A tryptophan set in a loop, between a valine and an alanine, was the most distinctive residue of the site on this target, a flavodoxin from Eubacteriales.

Target sequence: MKAAVIYYSLEGNTRLAAELIARKLDADLIPLTPSKGYPPGKVSKYFWGGKSATFAEAPKLEPYDFDPDLYDLLVLGTPVWAGTFAPPLRTFIRENHLSAKKLALFACCSGGSTAKCFSQIEREIGSVPAVSKLRLIDPLLGRQEEVDRSITGFCAELTLRVG

The starting binder was a 125-residue nanobody: QVQLQESGGGLVQAGGSLRLSCAASGRTFSFYNMGWFRQAPGKEREFVATILARGGETYYTDSVKGRFTISRDNAKNTVYLQMNSLKPDDTAVYYCAAGSPDYPGVDDLEEYAYWGQGTQVTVSS

Folding the sequences together gives this model.
């Protein structure tokens, strides 16, 4: 099975999860970087005061090397922002035709639900159901054994279903 | 995960000052955005101030700007709220909160995973 892990991370929770998943799957790791970025220490200005219109944007991304035809499985990762996926993932989905691909999803949150986030990713791709979905609560700050067990189970399920 | 305990509340006359402290225990305090929220009797919990984990950028609700100062000391795992020029309208239970910096809506209480038990601040006229 050839897999890619594509993710956006603001401060590292999603990056840690993506790195661990990519290691266990021997997958290519593809970070998404918005071209205008969310400047360090200033990102909250874009979302301050409940500015939810920002969540619907598709920001321009820095160049990334991605060919969907190289992969049997795409694993998409995002933090949960206001109940949905982060805007850089919207740009990635729109720039690539993913509706014929096997997909898996993971999301990092503060303990809230990820169900709406996952369904909105699936809808953005073209209503393609993911093979598996993983919710992680603060993996940088969570119990390492629990995080590792969750990721191991997720990767084992993907290997069984795709592999 | 982190456990939070506020202290420093009390009774103070209008125009006075108080300093709230929030001691954190548990892993990796320095990774969290730290915030203060408050709840007056019969009202919803509302945002007061936050200080970001990185860069120390601060945000304040409009009614406290210029009067309140949030700060943090990562060596002591403590966040502070210096409250000056207190008004009766500042009377509330004040709560310390911790949230991952991956969630940029720092004025949204749902983006904070960990909360203290609260400390009462009462400002008499």
């Amino acid at each position: 099975m050839k897999a890619a892990v594509i993710y956006y991370s603001l401060e590292g929770n999603t990056r840690l999860a993506a790195e661990l998943i990519a290691r266990k799957l021997d997958a290519d790791l593809i970070p998404l970087t918005p071209s205008k970025g969310y400047p360090p220490g200033k990102v909250s200005k874009y979302f301050w005061g409940g500015k939810s219109a920002t969540f619907a944007e598709a920001p321009k991304l820095e160049p990334y090397d991605f060919d969907p035809d190289l992969y049997d499985l795409l694993v998409l990762g995002t933090p949960v922002w206001a109940g949905t996926f982060a805007p850089p993932l919207r740009t990635f989905i729109r720039e690539n035709h993913l509706s014929a691909k096997k997909l898996a999803l993971f999301a990092c949150c503060s303990g809230g639900s990820t169900a709406k986030c996952f369904s909105q990713i699936e809808r953005e791709i073209g209503s393609v159901p993911a093979v598996s979905k993983l919710r992680l609560i603060d993996p940088l700050l969570g119990r390492q054994e629990e995080v590792d067990r969750s990721i191991t189970g997720f990767c084992a399920e993907l290997t069984l279903r795709v592999g | 995960q982190v456990q939070l305990q506020e202290s420093g509340g009390g009774l103070v006359q209008a125009g006075g000052s108080l300093r709230l402290s929030c001691a954190a225990s548990g892993r990796t305090f320095s990774f969290y955005n730290m915030g203060w929220f408050r709840q007056a009797p019969g009202k919803e919990r509302e945002f007061v101030a936050t200080i970001l984990a990185r860069g120390g950028e601060t945000y304040y609700t409009d009614s406290v700007k210029g009067r309140f100062t949030i700060s943090r000391d990562n060596a002591k795992n403590t966040v502070y709220l210096q409250m000056n020029s207190l008004k009766p309208d500042d009377t509330a239970v004040y709560y310390c909160a911790a949230g991952s910096p991956d969630y940029p809506g720092v004025d949204d209480l749902e983006e904070y995973a960990y909360w203290g038990q609260g400390t009462q601040v009462t400002v008499s006229s």

Every structure and outcome here came from computational prediction rather than measurement. Each design was made from the incumbent, the best binder so far, and compared with it. Numbering ran sequentially along each chain, without an antibody scheme.

## Design 1: P104W

In summary, P104W in the binder's CDR3 loop was a predicted setback. It exchanged a rigid proline for a bulky aromatic residue. Neither the start nor the variant could be placed reliably on the target, so contacts offered no explanation.

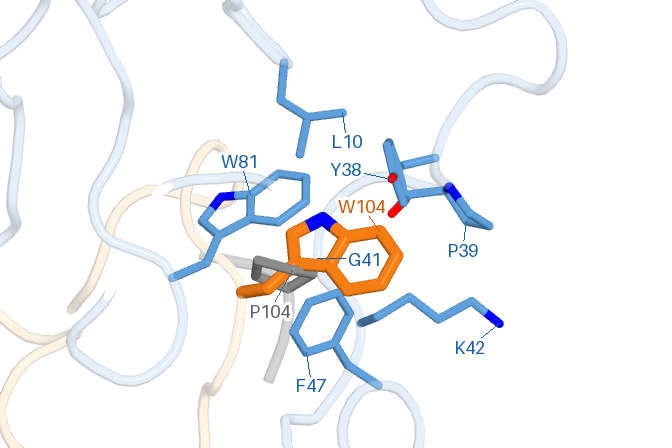
P104W, with the old side chain in gray, the new one in orange, and target residues including Leu10, Tyr38 and Trp81 in blue. Here and below, any dashes link polar atoms that lie close in one sampled model; the description keeps to bonds found in a majority of the models.

## Design 2: L52N and Y103F

Compared with the incumbent, L52N in CDR2 with Y103F in CDR3 produced looser predicted binding. One made a hydrophobic side chain polar and the other removed a hydroxyl. The pose stayed uncertain, and their effects could not be separated.

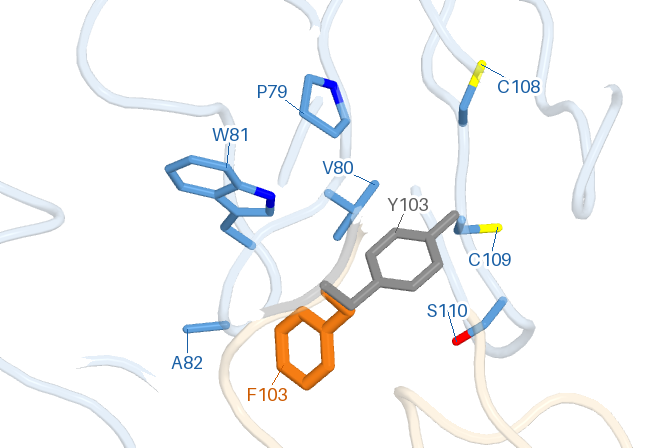
Y103F with target Trp81, Cys109 and Ser110.

## Design 3: V106H

When V106H was applied to CDR3, predicted binding went down. A small branched side chain became a polar ring, but no dependable pose showed why that mattered.

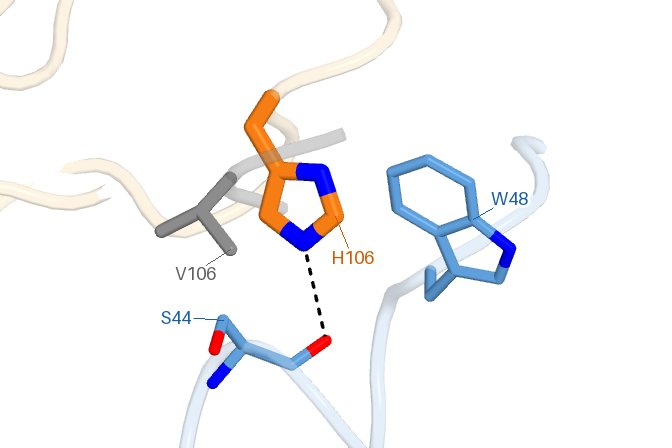
V106H with target Ser44 and Trp48.

## Design 4: L52G and P101K

With L52G in CDR2 and P101K in CDR3, the modelled grip loosened. Both could have made the loops more flexible, although the docking was too uncertain to support an explanation.

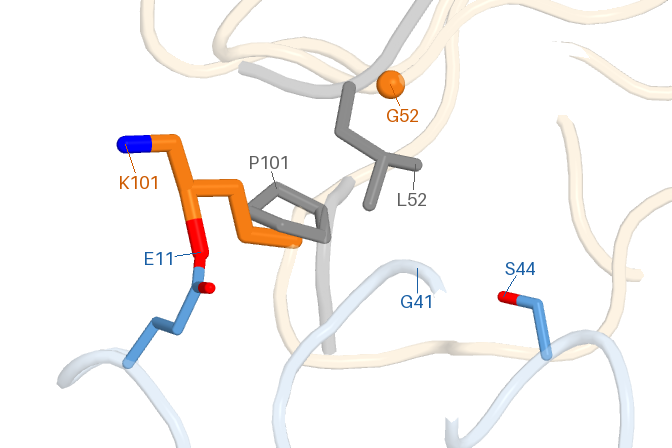
P101K and L52G with target Glu11, Gly41 and Ser44.

## Design 5: P104H

Once P104H was introduced, binding was expected to decrease. Again no pose was trustworthy. Histidine and tryptophan had both fared worse here, suggesting that proline's compactness or backbone constraint was useful.

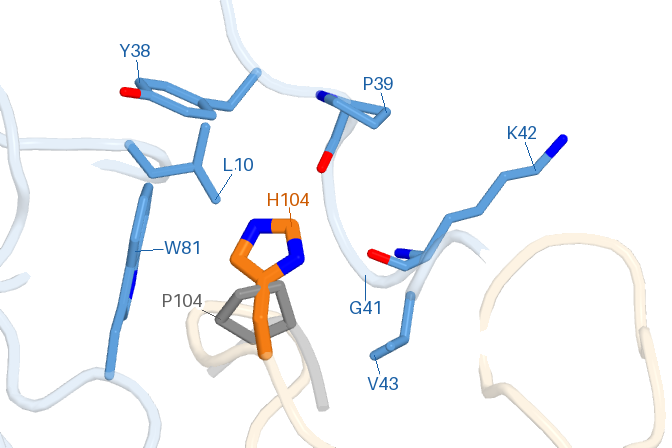
P104H with target Tyr38, Gly41 and Trp81.

## Design 6: Y103R and E110Y

The CDR3 pair Y103R and E110Y amounted to a predicted setback. Adding an arginine and removing a glutamate shifted the loop's charge in the positive direction, but the unsettled pose left the cause open.

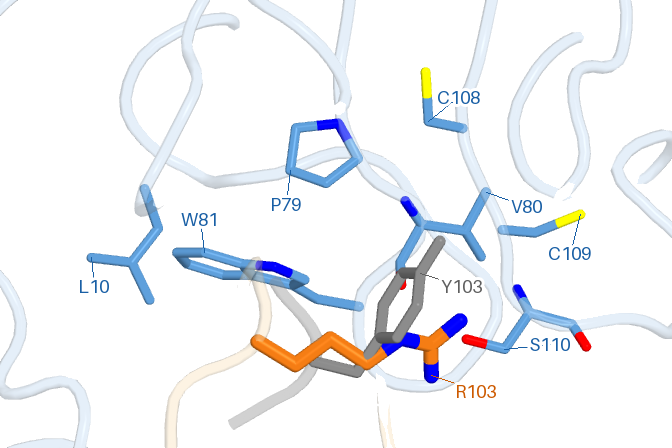
Y103R with target Val80, Trp81 and Cys109.

## Design 7: P101L

Against the incumbent, P101L in CDR3 gave weaker computed binding. As with lysine at this position, losing proline's stiffness may have been costly, though there were no reliable contacts to inspect. The start remained the incumbent.

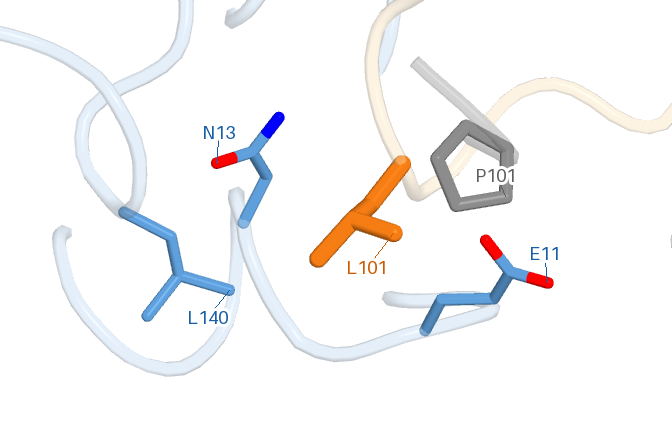
P101L with target Glu11, Asn13 and Leu140.

## Design 8: L109P

With L109P applied to CDR3, predicted binding went up. The binder now took a definite pose, yet its Pro109 made no persistent contact with the target. The benefit was probably indirect, perhaps from restricting the loop to a suitable shape. This design became the incumbent.

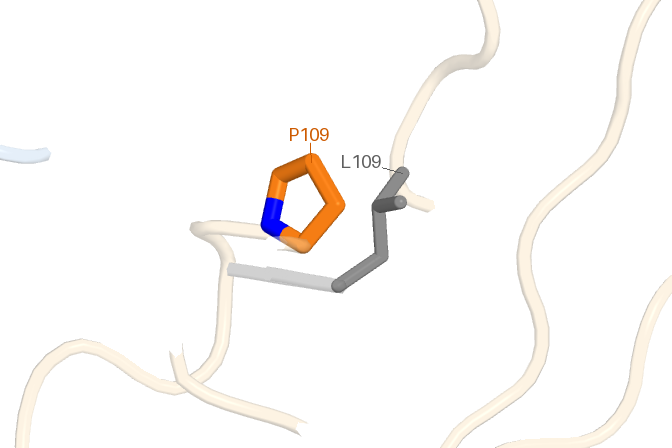
L109P, with no target residue near enough to be drawn.

## Design 9: E111D and Y114H

The modelled grip of the variant carrying E111D and Y114H in CDR3 neither tightened nor loosened appreciably. Like the longer glutamate, binder Asp111 hydrogen-bonded to the backbone of target Ala82 and, through its own backbone, to target Ser110. Binder position 114 had no lasting contact before or after.

Elsewhere, binder Tyr103 gained packing against target Asp138, while binder Ser100 lost a hydrogen bond to target Asn13. The incumbent was kept.

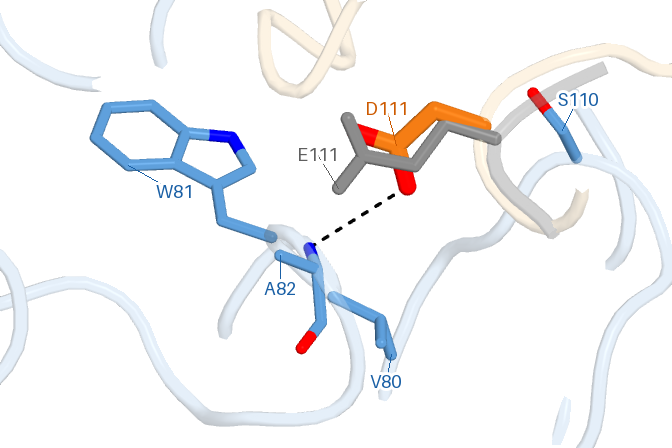
E111D with target Trp81, Ala82 and Ser110.

## Design 10: F31I and Y103D

Once F31I in CDR1 and Y103D in CDR3 were made, binding was expected to fall sharply. Binder Phe31 had rested on target Leu141. Binder Tyr103 had lain against target Cys108, Cys109 and Ser110, hydrogen-bonding to the Cys109 backbone. The variant had no reliable pose. Losing either aromatic ring could have been responsible, as could placing a charge in a packed spot.

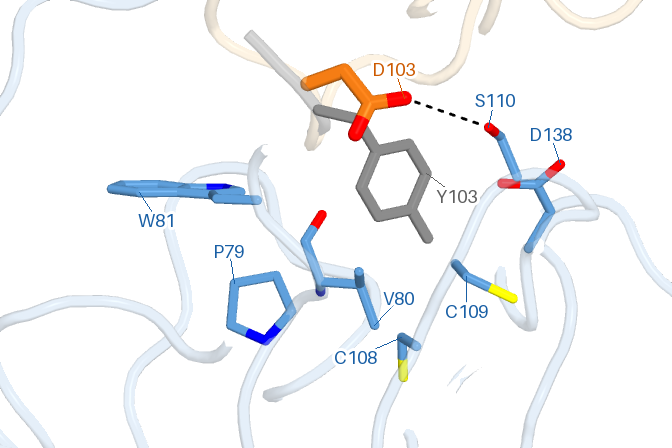
Y103D with target Cys108, Cys109, Ser110 and Asp138.

## Design 11: Y32V

The verdict on Y32V in CDR1 was a large predicted setback. Binder Tyr32 had also leaned on target Leu141, and with valine the binder could no longer be placed with confidence. Valine was probably too short to cover that hydrophobic side chain as the ring had.

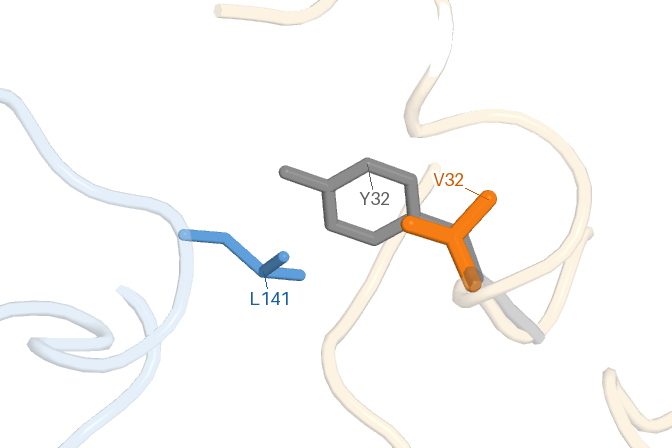
Y32V, laid onto the incumbent's pose, with target Leu141.

## Design 12: D108I and A113S

Relative to the incumbent, D108I and A113S in CDR3 produced much tighter predicted binding. Binder Asp108 had made no consistent contact, whereas Ile108 packed against target Ala82, a nonpolar match for its methyl group. Binder Ser113 kept alanine's packing on target Ser110 and added hydrogen bonds to that residue's backbone and to target Asp138.

Binder Asp107 also gained a hydrogen bond to the backbone of target Gly50. Either replacement could have driven the gain, and both were carried forward.

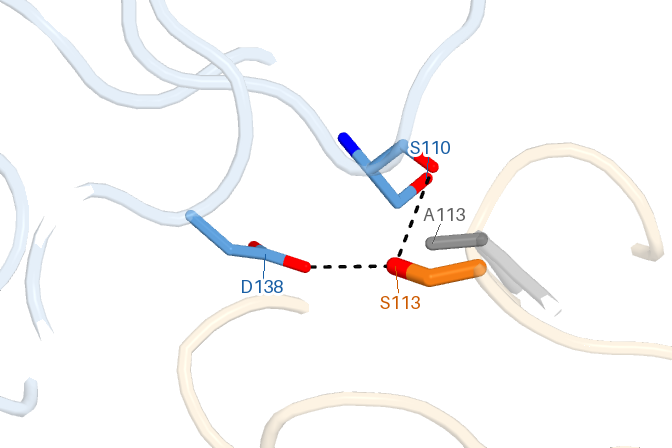
A113S with target Ser110 and Asp138.

## Design 13: Y103P and D107Y

When Y103P and D107Y were applied to CDR3, predicted binding dropped steeply. Binder Tyr103 had packed along target Cys108 to Ser110, with hydrogen bonds to the Cys109 backbone and Asp138. Binder Asp107 had touched target Trp48 and hydrogen-bonded to the backbone of target Gly49 and Gly50.

The variant's placement became uncertain. Proline lacked tyrosine's reach and hydroxyl, and tyrosine may have fitted poorly where aspartate had been, but neither effect was isolated.

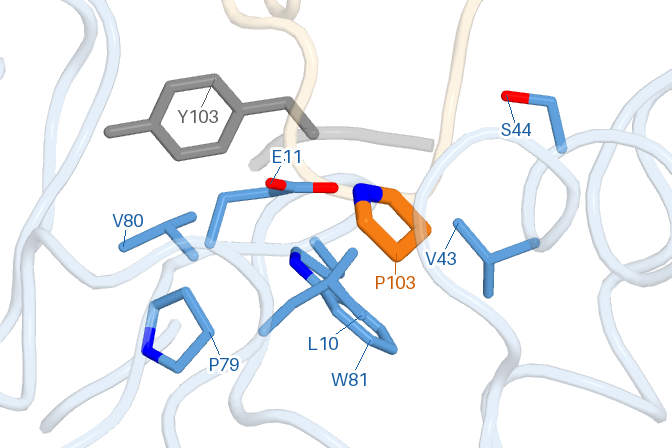
Y103P, laid onto the incumbent's pose, with target Leu10, Val80 and Trp81.

## Design 14: S100H

With S100H in CDR3, the computed grip slackened. Binder Ser100 had only grazed target Asn13 and Asp138. Histidine packed against both and against target Leu141, and hydrogen-bonded to Asn13. These added contacts did not explain the loss, though the larger ring may have strained the loop.

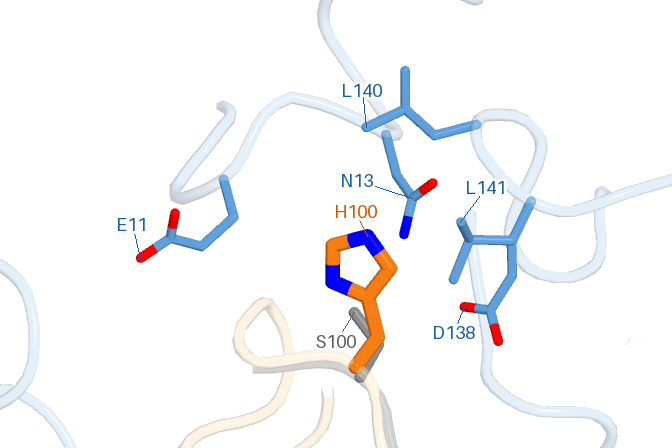
S100H with target Asn13, Asp138 and Leu141.

## Design 15: G99L and E111D

Once G99L and E111D were placed in CDR3, binding was expected to increase greatly. Binder position 99 had no stable target contact as glycine or leucine. Binder Asp111 kept the hydrogen bond to the target Ala82 backbone and restored a bond from its own backbone to target Ser110, which the incumbent lacked.

Binder Tyr103 traded packing on target Cys108 for Val80 and Trp81. Hydrogen bonds from binder Pro104 to target Ser44 and from binder Asp107 to target Gly49 disappeared, and binder Asp102 came near the like-charged target Asp138.

Because E111D had been part of a neutral pair earlier, leucine may have helped by reshaping the loop, but no design tested it alone. Both replacements entered the incumbent.

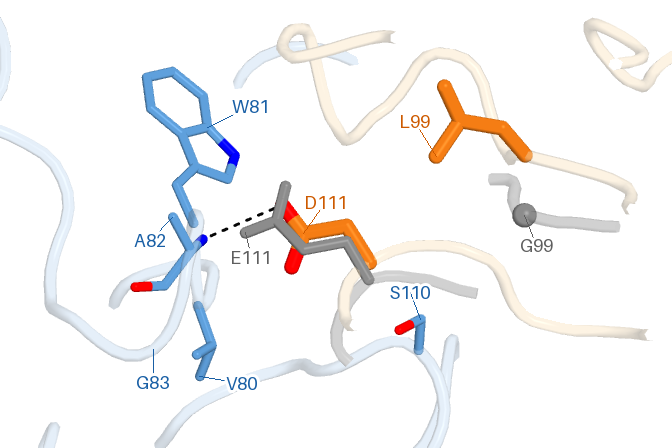
E111D and G99L with target Trp81, Ala82 and Ser110.

## Design 16: Y103I and P104Y

Taken together, Y103I and P104Y in CDR3 were a large predicted setback. Binder Ile103 kept only the packing on target Trp81, losing tyrosine's wider contacts and its hydrogen bonds to target Cys109, Ser110 and Asp138. Binder Tyr104 retained proline's contacts with target Tyr38, Gly41 and Trp81, left Leu10, and reached Pro39, Pro40, Val43, Thr54 and Phe55.

Binder Ser100 gained hydrogen bonds to target Asn13 and Asp138. Binder Asp102 gained one to target Ser9 but lost its bond to Asn13 and its packing on Glu11. The new contacts apparently did not make up for those lost, and neither replacement was kept.

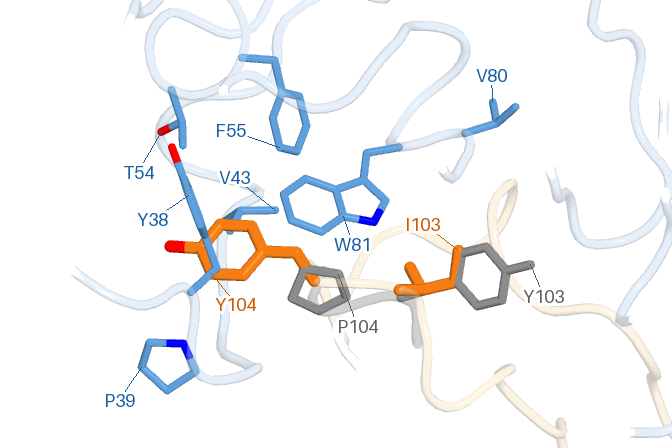
P104Y and Y103I with target Tyr38, Phe55, Val80 and Trp81.

## The best design and what the target favored

Design 15 was the best overall, with far stronger predicted binding than the start and a confidently modelled interface. It carried G99L, D108I, L109P, E111D and A113S.

Final sequence: QVQLQESGGGLVQAGGSLRLSCAASGRTFSFYNMGWFRQAPGKEREFVATILARGGETYYTDSVKGRFTISRDNAKNTVYLQMNSLKPDDTAVYYCAALSPDYPGVDIPEDYSYWGQGTQVTVSS

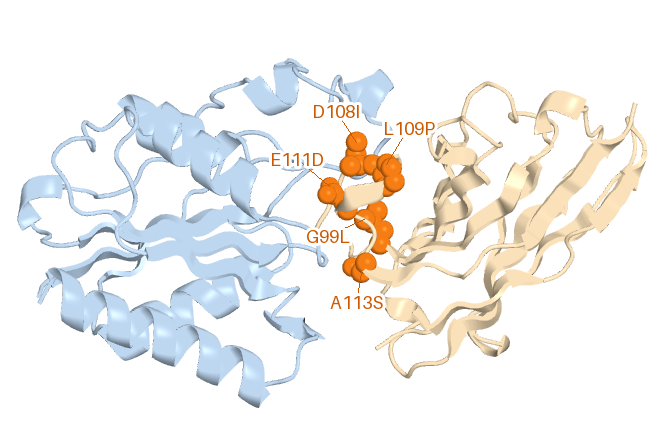
The whole final complex, with the target in pale blue, the binder in pale orange, and side chains that differ from the start as orange spheres.

The predictions favored an interface carried mainly by CDR3. Binder position 103 suited tyrosine, which combined packing on target Val80 and Trp81 with hydrogen bonds to Asp138 and the backbone of Cys109 and Ser110. Every design that replaced it fared worse, though always alongside another replacement. Compact residues suited its binder neighbors: Ser100, Pro101, Pro104 and Val106. Around target Ala82, the favored combination was a hydrophobic binder Ile108 and a short, hydrogen-bonding Asp111.

Outside CDR3, the binder's aromatic Phe31 and Tyr32 covered target Leu141, binder Leu52 and Tyr59 met the target loop from Pro40 to Lys42, and framework Asp62 formed a salt bridge with target Lys42. Binder Leu99, Pro109 and Ser113 lay outside the final contacts, so any benefit there probably came through loop shape.

The predictions argued against stripping the binder's aromatic rings from the interface, replacing its prolines at 101 and 104, or enlarging its residues at 100 and 104 simply to touch more of the target.